# Minibinder variants against a cyanobacterial GCN5-related N-acetyltransferase

The target was a GCN5-related N-acetyltransferase from Cyanophyceae.

Target sequence: MTLQLREALPQHSDMLLEFMAEFNREEGISFDPELYRARIDAAFQFPHFVKVWLVIANSSPIGYAILTFTFSFEFSGIQATIDEIYLCSTERRKGLGTLTLELLECEAANSGAKTLWGDISDEKPWLSIFYERAGFKRYPYRPYSKQLSSSGESIQQNTTIR

Starting binder: SFGRLIEEFEDMFVDVIELVKGTPEQKAELVEVLEAQVEGAKDIEDKKEFYDEMVANFEEILDLIDKFKEENANQ

In silico complex, binder last:
Amino acid sequence: MTLQLREALPQHSDMLLEFMAEFNREEGISFDPELYRARIDAAFQFPHFVKVWLVIANSSPIGYAILTFTFSFEFSGIQATIDEIYLCSTERRKGLGTLTLELLECEAANSGAKTLWGDISDEKPWLSIFYERAGFKRYPYRPYSKQLSSSGESIQQNTTIR
Amino acid sequence: SFGRLIEEFEDMFVDVIELVKGTPEQKAELVEVLEAQVEGAKDIEDKKEFYDEMVANFEEILDLIDKFKEENANQ
Repeated sequence: MTLQLREALPQHSDMLLEFMAEFNREEGISFDPELYRARIDAAFQFPHFVKVWLVIANSSPIGYAILTFTFSFEFSGIQATIDEIYLCSTERRKGLGTLTLELLECEAANSGAKTLWGDISDEKPWLSIFYERAGFKRYPYRPYSKQLSSSGESIQQNTTIR
Repeated sequence: SFGRLIEEFEDMFVDVIELVKGTPEQKAELVEVLEAQVEGAKDIEDKKEFYDEMVANFEEILDLIDKFKEENANQ
């Protein structure tokens, strides 16, 4: 069995949309395909800020992962954030989620990132133990956000590990 | 509510245990601990009690995994 990440291209948009629809269905969230298609299109237009990966097992796509990138003045370099990881339900419980995370660390470094960041929902505080044992440290600042009014659209950042 | 969180916990550690390099006996012990942790969490209705239980569960199974990794590295 081989597992690899392949950077997604615009030709993969329908496949990504299908995975994202399944992810939302599993989470009980209504899915707006026009919104998600616009998000996918925007991601391809901004490759310096976001990269989408297909997760490939034995030559078959089984899910996707998203890294976002910012430049940190404080840390003198590029920061990568794990925005989403999704594997289809039939491919879980086989070690592939753990391997996907390891591959994402490599891809973040290959993309020039100096640090890798993940978010923990306040509803899952136990994940801090998992991250700390994986070498992450809690950053002592809490992010706050405000929706800007000119377009009426907000960009939601959500890191989910399954 | 908590059922989904317990399912996520179980899925995560089945995935982790799959990759642990260990003897069949060590892997069976990990699975047994995980199954007991899942069973023990199912009936907790109090949010604080559930959160405390999940923290303890994470510490326990990760400690055991680390113990087996250390034992196997010394062979």

All structures and binding outcomes here were predicted by computation, and none was measured.

## Helix 1 and the target's Arg93 loop

The first variant paired M12F with V16D in the starting binder, which served as the initial template. Met12 had rested against the target's Leu127 and Phe130, while Val16 only grazed Thr98 and Phe130. Computed binding went down sharply, and no reliable bound arrangement emerged. A rigid ring might have crowded the methionine's site, or a carboxylate might have been costly beside Phe130, but the two effects could not be separated.

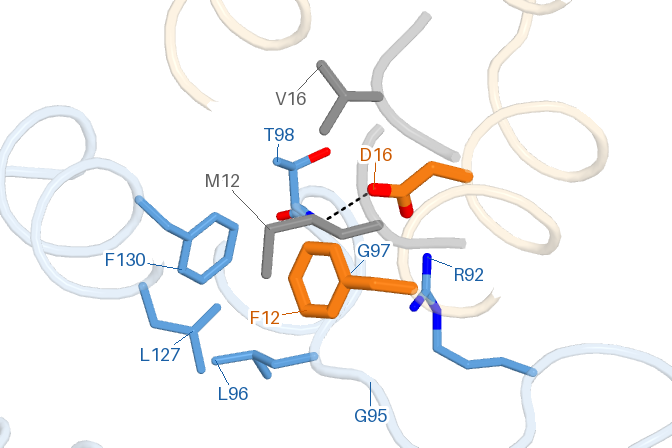
M12F and V16D near the target's Thr98, Leu127 and Phe130, with old side chains in gray, new ones in orange and target residues in blue. Throughout, dashed lines are the polar contacts of just the one model drawn; only those that persist from model to model count as bonds in the text.

M12G, tried alone, removed the side chain that had reached the target's Leu127 and Phe130. Predicted affinity was far lower, and the binder could not be placed with confidence. Glycine probably left that hydrophobic patch uncovered, and its flexibility may also have loosened helix 1.

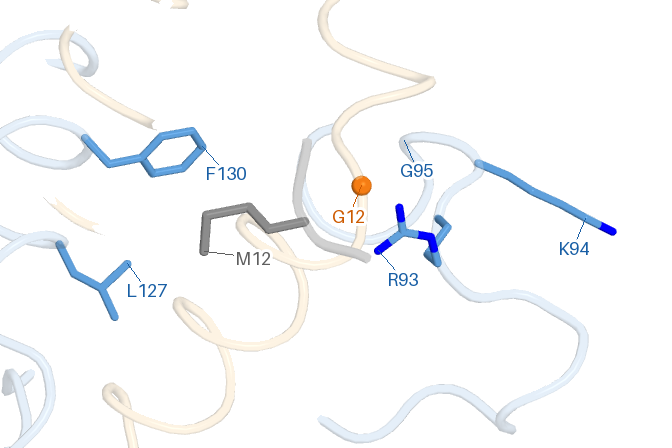
M12G beside the target's Leu127, Phe130 and Arg93 to Gly95.

Next came D11Q, at an aspartate that had lain against the target's Arg93 and formed a salt bridge with it. Predicted binding was greatly reduced, with no dependable model of the complex. Glutamine can hydrogen bond but is longer and neutral, so the charge or short reach of Asp11 likely mattered for holding the arginine.

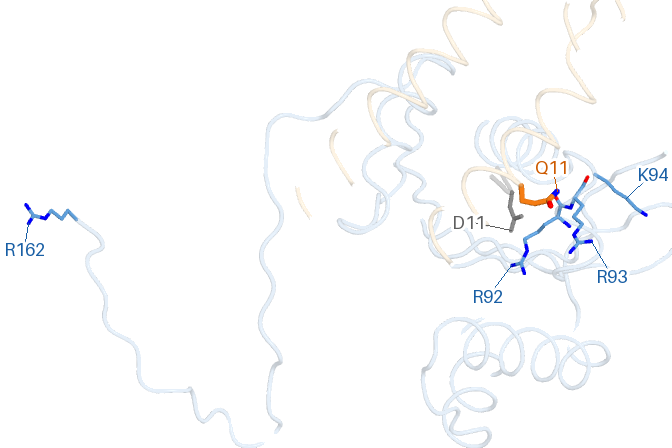
D11Q with the target's Arg92, Arg93 and Lys94.

M12R and V14P together replaced the methionine facing the target's Leu127 and Phe130 and the valine touching its Arg93. Computed binding fell a long way, leaving the new contacts uncertain. Either mutation could have been responsible: arginine brought charge to a nonpolar site, and proline lacks the amide hydrogen needed in the middle of a helix.

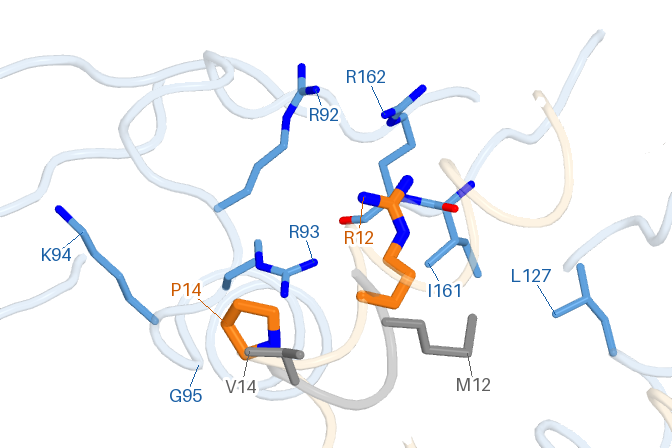
M12R and V14P overlaid on the template's pose, near the target's Arg93 and Leu127.

Another variant combined D15S with D63E. Asp15 had hydrogen bonded to the target's backbone from Arg93 through Thr98, and to the Thr98 side chain, while Asp63 in helix 3 had paired with the target's Arg133. Predicted affinity was much lower, and no trustworthy pose was obtained. The Asp15 site lay where a target loop entered a helix, a setting in which exposed backbone amides commonly welcome an anion. That made D15S the likelier cause, although it was not tested alone.

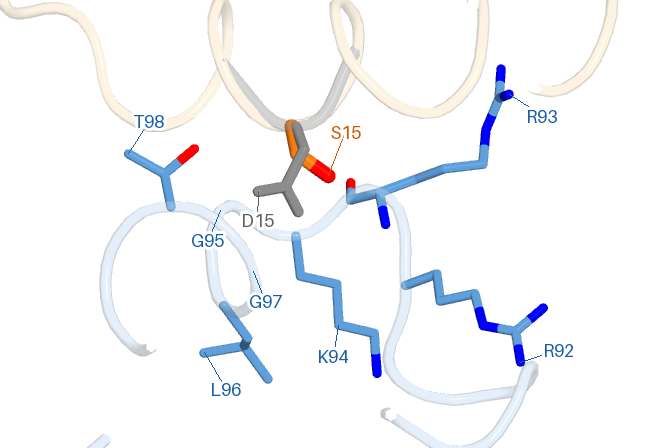
D15S superimposed on the template's pose, alongside target residues Arg92 to Thr98.

E18W put a large aromatic group where glutamate had leaned on the target's Lys94 and Gly95. Computed binding went down, though less severely than in the preceding variants. The complex was too uncertain to read contacts from, but a flexible acid plausibly suited this positively charged loop better than an indole did.

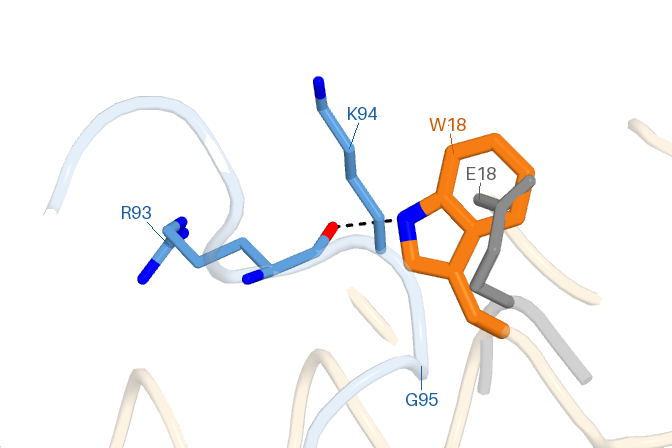
E18W next to the target's Arg93, Lys94 and Gly95.

## Around the target's Glu123 to Trp126

F13L changed a helix 1 residue that had made no consistent contact with the target. Predicted binding was improved, and this variant became the template. Leu13 had no steady partner either, but other contacts shifted. The binder's Leu5, Phe9 and Glu10 gained packing against the target's Glu123, Trp126 and Arg93, respectively. Its Phe50 and Tyr51 came away from Trp126, and Tyr51 lost a hydrogen bond to the Glu123 backbone. The benefit was presumably indirect, perhaps through the way the binder's helices settled together.

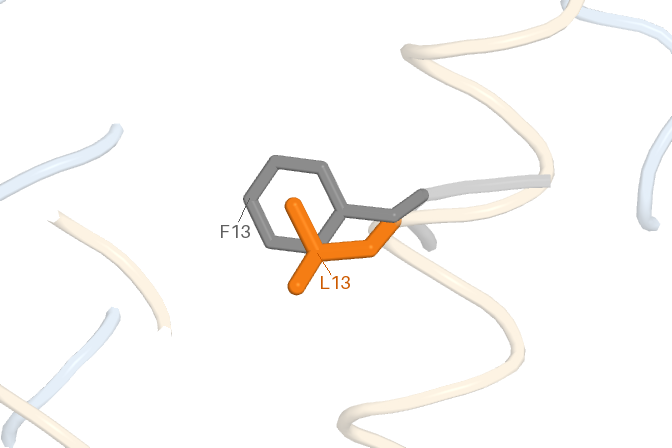
F13L in the binder, with no target residue near enough to be drawn.

On that template, Y51P replaced a helix 3 tyrosine that had rested on the target's Glu123 and Pro125. Predicted affinity was far lower, with no convincing placement of the binder. Proline both removed the ring and risked distorting the helix, so the result did not show that tyrosine itself was required.

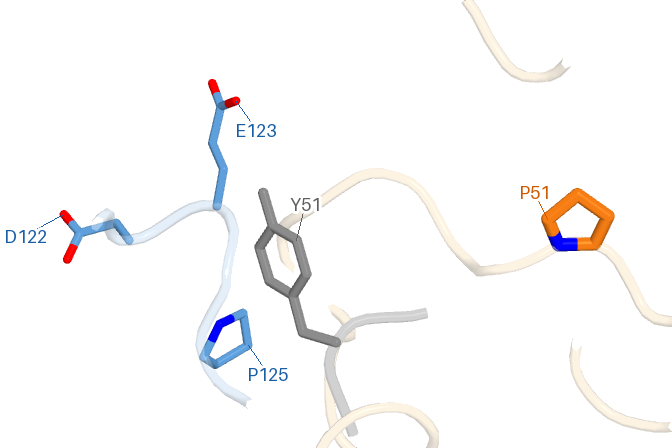
Y51P laid over the template's pose, by the target's Asp122, Glu123 and Pro125.

E8N and E10I neutralized a pair of helix 1 acids. Glu8 had formed a salt bridge with the target's Lys124 while sitting near its like-charged Glu27, and Glu10 had paired with the target's Arg93. Predicted binding was reduced. Asn8 still touched Lys124 and Ile10 still touched Arg93, but both salt bridges were gone, suggesting that contact alone did not make up for complementary charge.

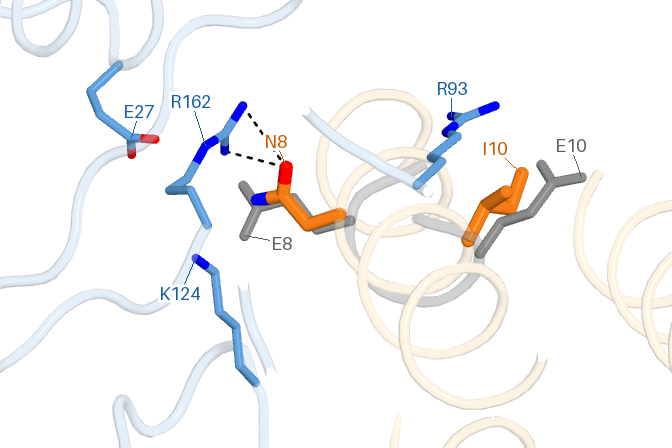
E8N and E10I with the target's Glu27, Arg93 and Lys124.

## The target's Trp126, Ile129 and Phe130 patch

F9A and F58V shrank two aromatic residues at once. Phe9 had touched the target's Trp126, and Phe58 in helix 3 had covered Trp126, Ile129 and Phe130. Computed binding went up, and both mutations joined F13L in the template. The smaller residues kept the same partners, while the binder's Leu13 and Val16 now reached Phe130. Its Glu8 settled against the target's Lys124 and away from Glu27, though its Leu5 lost contact with Glu123. Less bulk may have let helix 1 seat more snugly, but neither mutation could be credited separately.

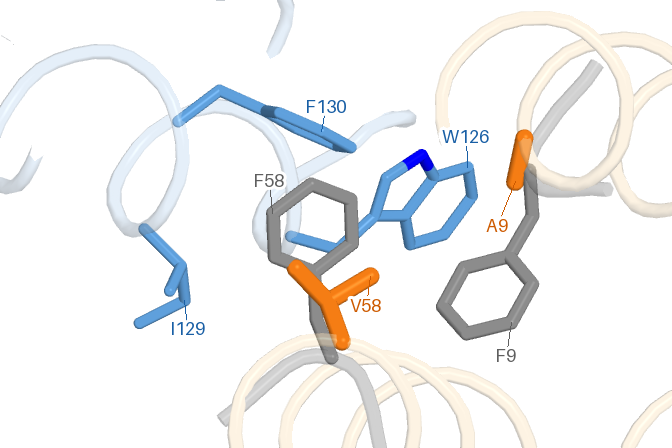
F58V and F9A around the target's Trp126, Ile129 and Phe130.

V58R then introduced a long, charged side chain where valine had met the target's Trp126, Ile129 and Phe130. Predicted affinity dropped steeply, and the binder had no well-defined position. Burying a guanidinium group among these nonpolar residues was probably costly in both space and lost hydration.

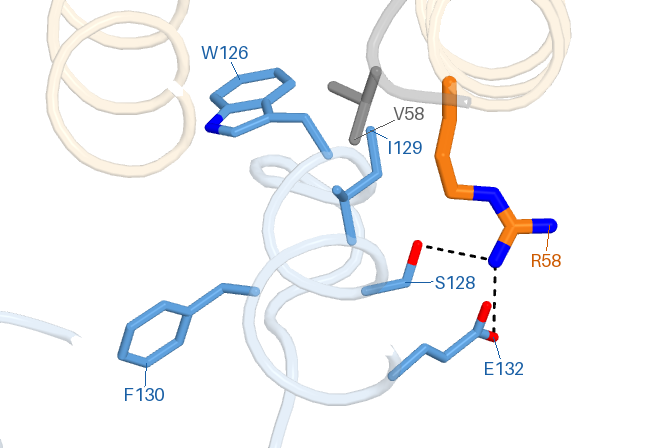
V58R among the target's Trp126, Ile129, Phe130 and Glu132.

The next variant carried R4H and V58D. Arg4 had hydrogen bonded to the backbone of the target's Glu26 and touched Glu27, and Val58 had sat on the hydrophobic patch. Predicted binding was strongly reduced. His4 made no lasting contact, and Asp58 hydrogen bonded to the target's Trp126 backbone and stayed against Trp126 and Ile129. However, both Asp58 and the binder's Leu13 lost the target's Phe130. Charge at position 58 again looked unsuitable, although losing Arg4 may have contributed.

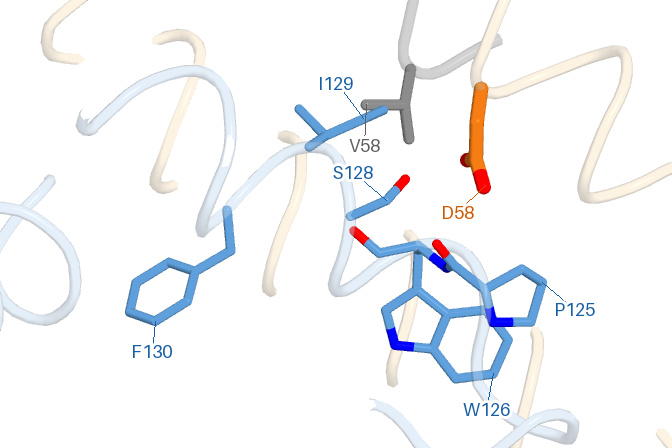
V58D facing the target's Trp126, Ile129 and Phe130.

A9R with V58L enlarged both the alanine beside the target's Trp126 and the valine spanning Trp126, Ile129 and Phe130. Computed binding went far down. Arg9 still touched Trp126, and Leu58 kept Trp126 and Ile129 but traded Phe130 for the target's Pro125. The binder's Leu13 also lost Phe130, and its Glu8 was back near the target's Glu27. Added bulk at either position, or the new charge, may have undone the closer fit.

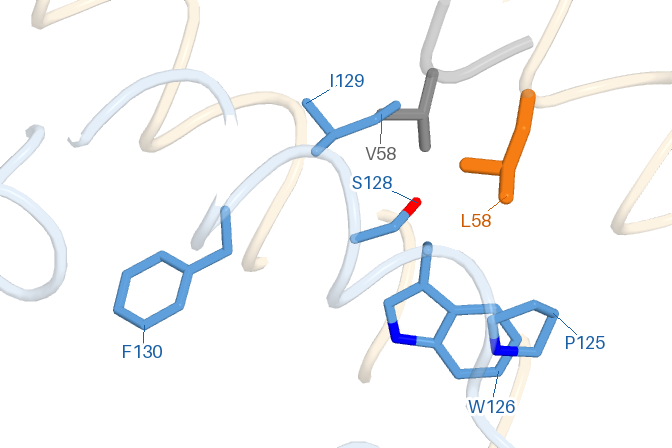
V58L with the target's Pro125, Trp126, Ile129 and Phe130.

E8S and M54G shortened a residue on each contacting helix. Glu8 had formed its salt bridge with the target's Lys124, and Met54 had lain against the target's Trp126. The result was much lower predicted affinity and no reliable complex. A missing ion pair, an uncovered tryptophan and a glycine-weakened helix 3 were all possible causes.

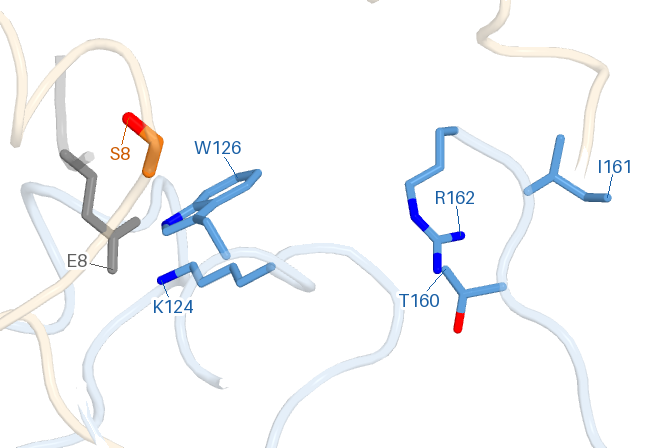
E8S near the target's Lys124 and Trp126.

V14G and E59S trimmed side chains that had touched the target's Arg93 and Ile129, respectively. Predicted binding was essentially unchanged, and the template was kept. Gly14 and Ser59 only brushed those partners. Among other shifts, the binder's Arg4 gained a salt bridge with the target's Glu26, and its Asp15 lost the hydrogen bond to the Leu96 backbone. The trimmed contacts were probably peripheral, though offsetting effects could not be excluded.

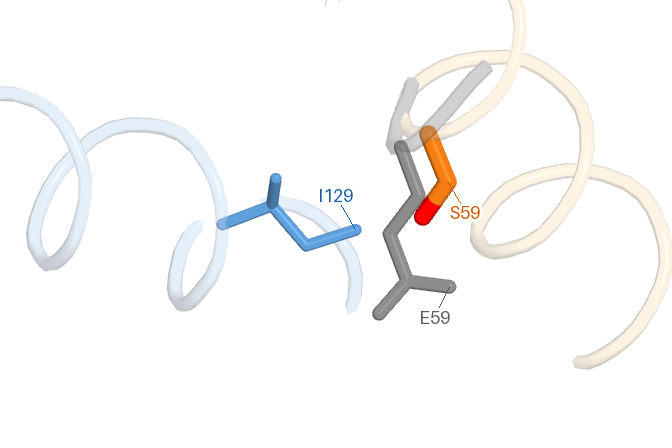
E59S beside the target's Ile129.

A9S and V58A added a hydroxyl next to the target's Trp126 and cut back the valine lying across Trp126, Ile129 and Phe130. Computed binding went down heavily. Ser9 retained Trp126, but Ala58 reached only Ile129, and the binder's Glu8 again approached the target's Glu27. Alanine was likely too small to cover the patch, although the more polar serine may have shared the blame.

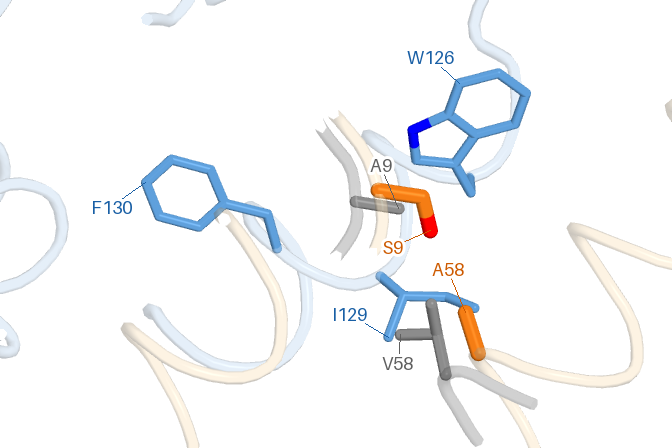
V58A and A9S by the target's Trp126, Ile129 and Phe130.

## The target's Arg133 and the helix start at Leu96

L62F placed a ring farther along helix 3, where leucine had touched the target's Ile129 and Arg133 and made a backbone hydrogen bond to that arginine. Predicted affinity was higher, so the mutation was carried into the template. Phe62 kept both packing partners and added the target's Phe130. The hydrogen bond dropped out, as did packing of the binder's Glu8, Ala9 and Val55 against Lys124, Trp126 and Ile129, respectively. Wider coverage of the hydrophobic patch apparently outweighed those losses.

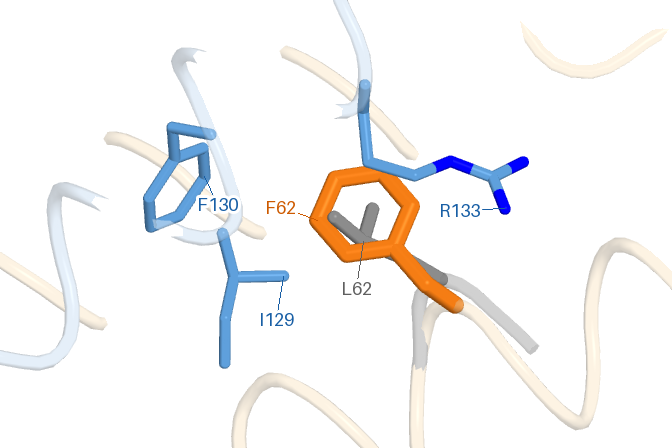
L62F with the target's Ile129, Phe130 and Arg133.

D15Y replaced the aspartate that, in this template, had hydrogen bonded to the target's backbone from Lys94 through Thr98 and to the Thr98 side chain. Predicted binding was reduced by a wide margin. Tyr15 lay against Lys94, Gly95 and Thr98 but made none of those bonds. The target's Arg93 also lost its salt bridges to the binder's Glu10 and Asp11, and its contact with Val14. A compact carboxylate seemed to anchor this whole stretch of helix 1, consistent with the earlier variant containing D15S.

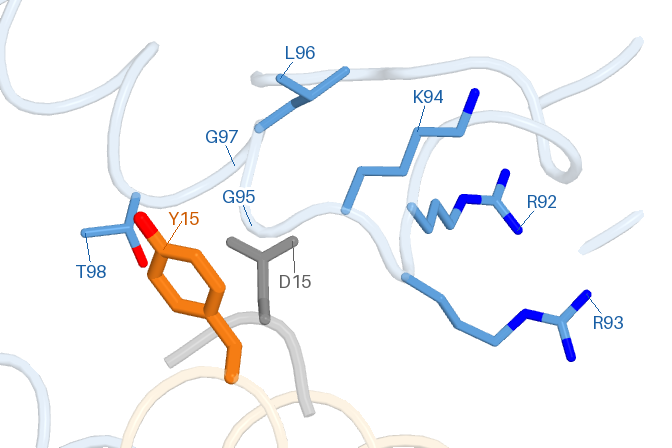
D15Y along target residues Arg92 to Thr98.

## The whole interface

The best design carried F9A, F13L, F58V and L62F. Its interface was confidently modelled, and its predicted affinity was far higher than that of the starting binder.

Final binder: SFGRLIEEAEDMLVDVIELVKGTPEQKAELVEVLEAQVEGAKDIEDKKEFYDEMVANVEEIFDLIDKFKEENANQ

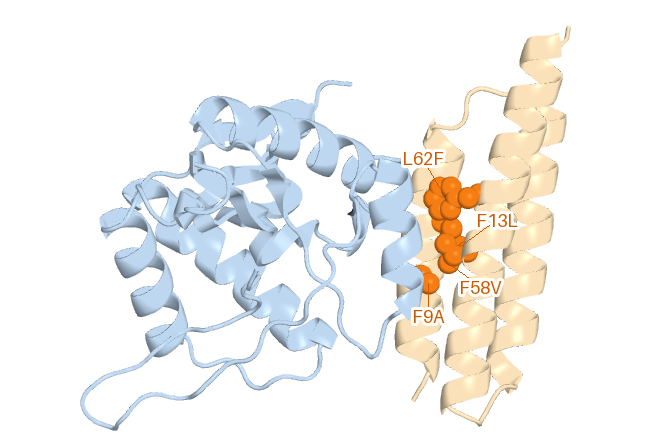
The final complex, with the target in pale blue, the binder in pale orange and the side chains changed by F9A, F13L, F58V and L62F as orange spheres.

On the polar side of the site, the predictions favored acids on binder helix 1: Asp15 against the target's backbone from Lys94 to Thr98, and Asp11 against its Arg93. Glutamate was preferred to tryptophan at position 18. Glu8 and Glu10, which bridged to the target's Lys124 and Arg93, were supported as a pair.

On the target's hydrophobic face, formed by Trp126, Leu127, Ile129 and Phe130, they favored nonpolar side chains of well-matched size. These were Met12, leucine over phenylalanine at 13, a small Ala9 combined with Val58, and an aromatic Phe62. Contact with the target's Phe130 grew in two of the improved variants and shrank in several poorer ones. The binder's Tyr51 and Met54 appeared worth keeping, whereas Val14 and Glu59 tolerated joint trimming.

The predictions argued against charge at binder position 58, glycine at 12, proline within the contacting helices, and neutral replacements for Asp11 or Asp15. Overall, they favored intact helices that presented short acids to the target's Arg93 loop and a close-fitting hydrophobic surface to its Phe130.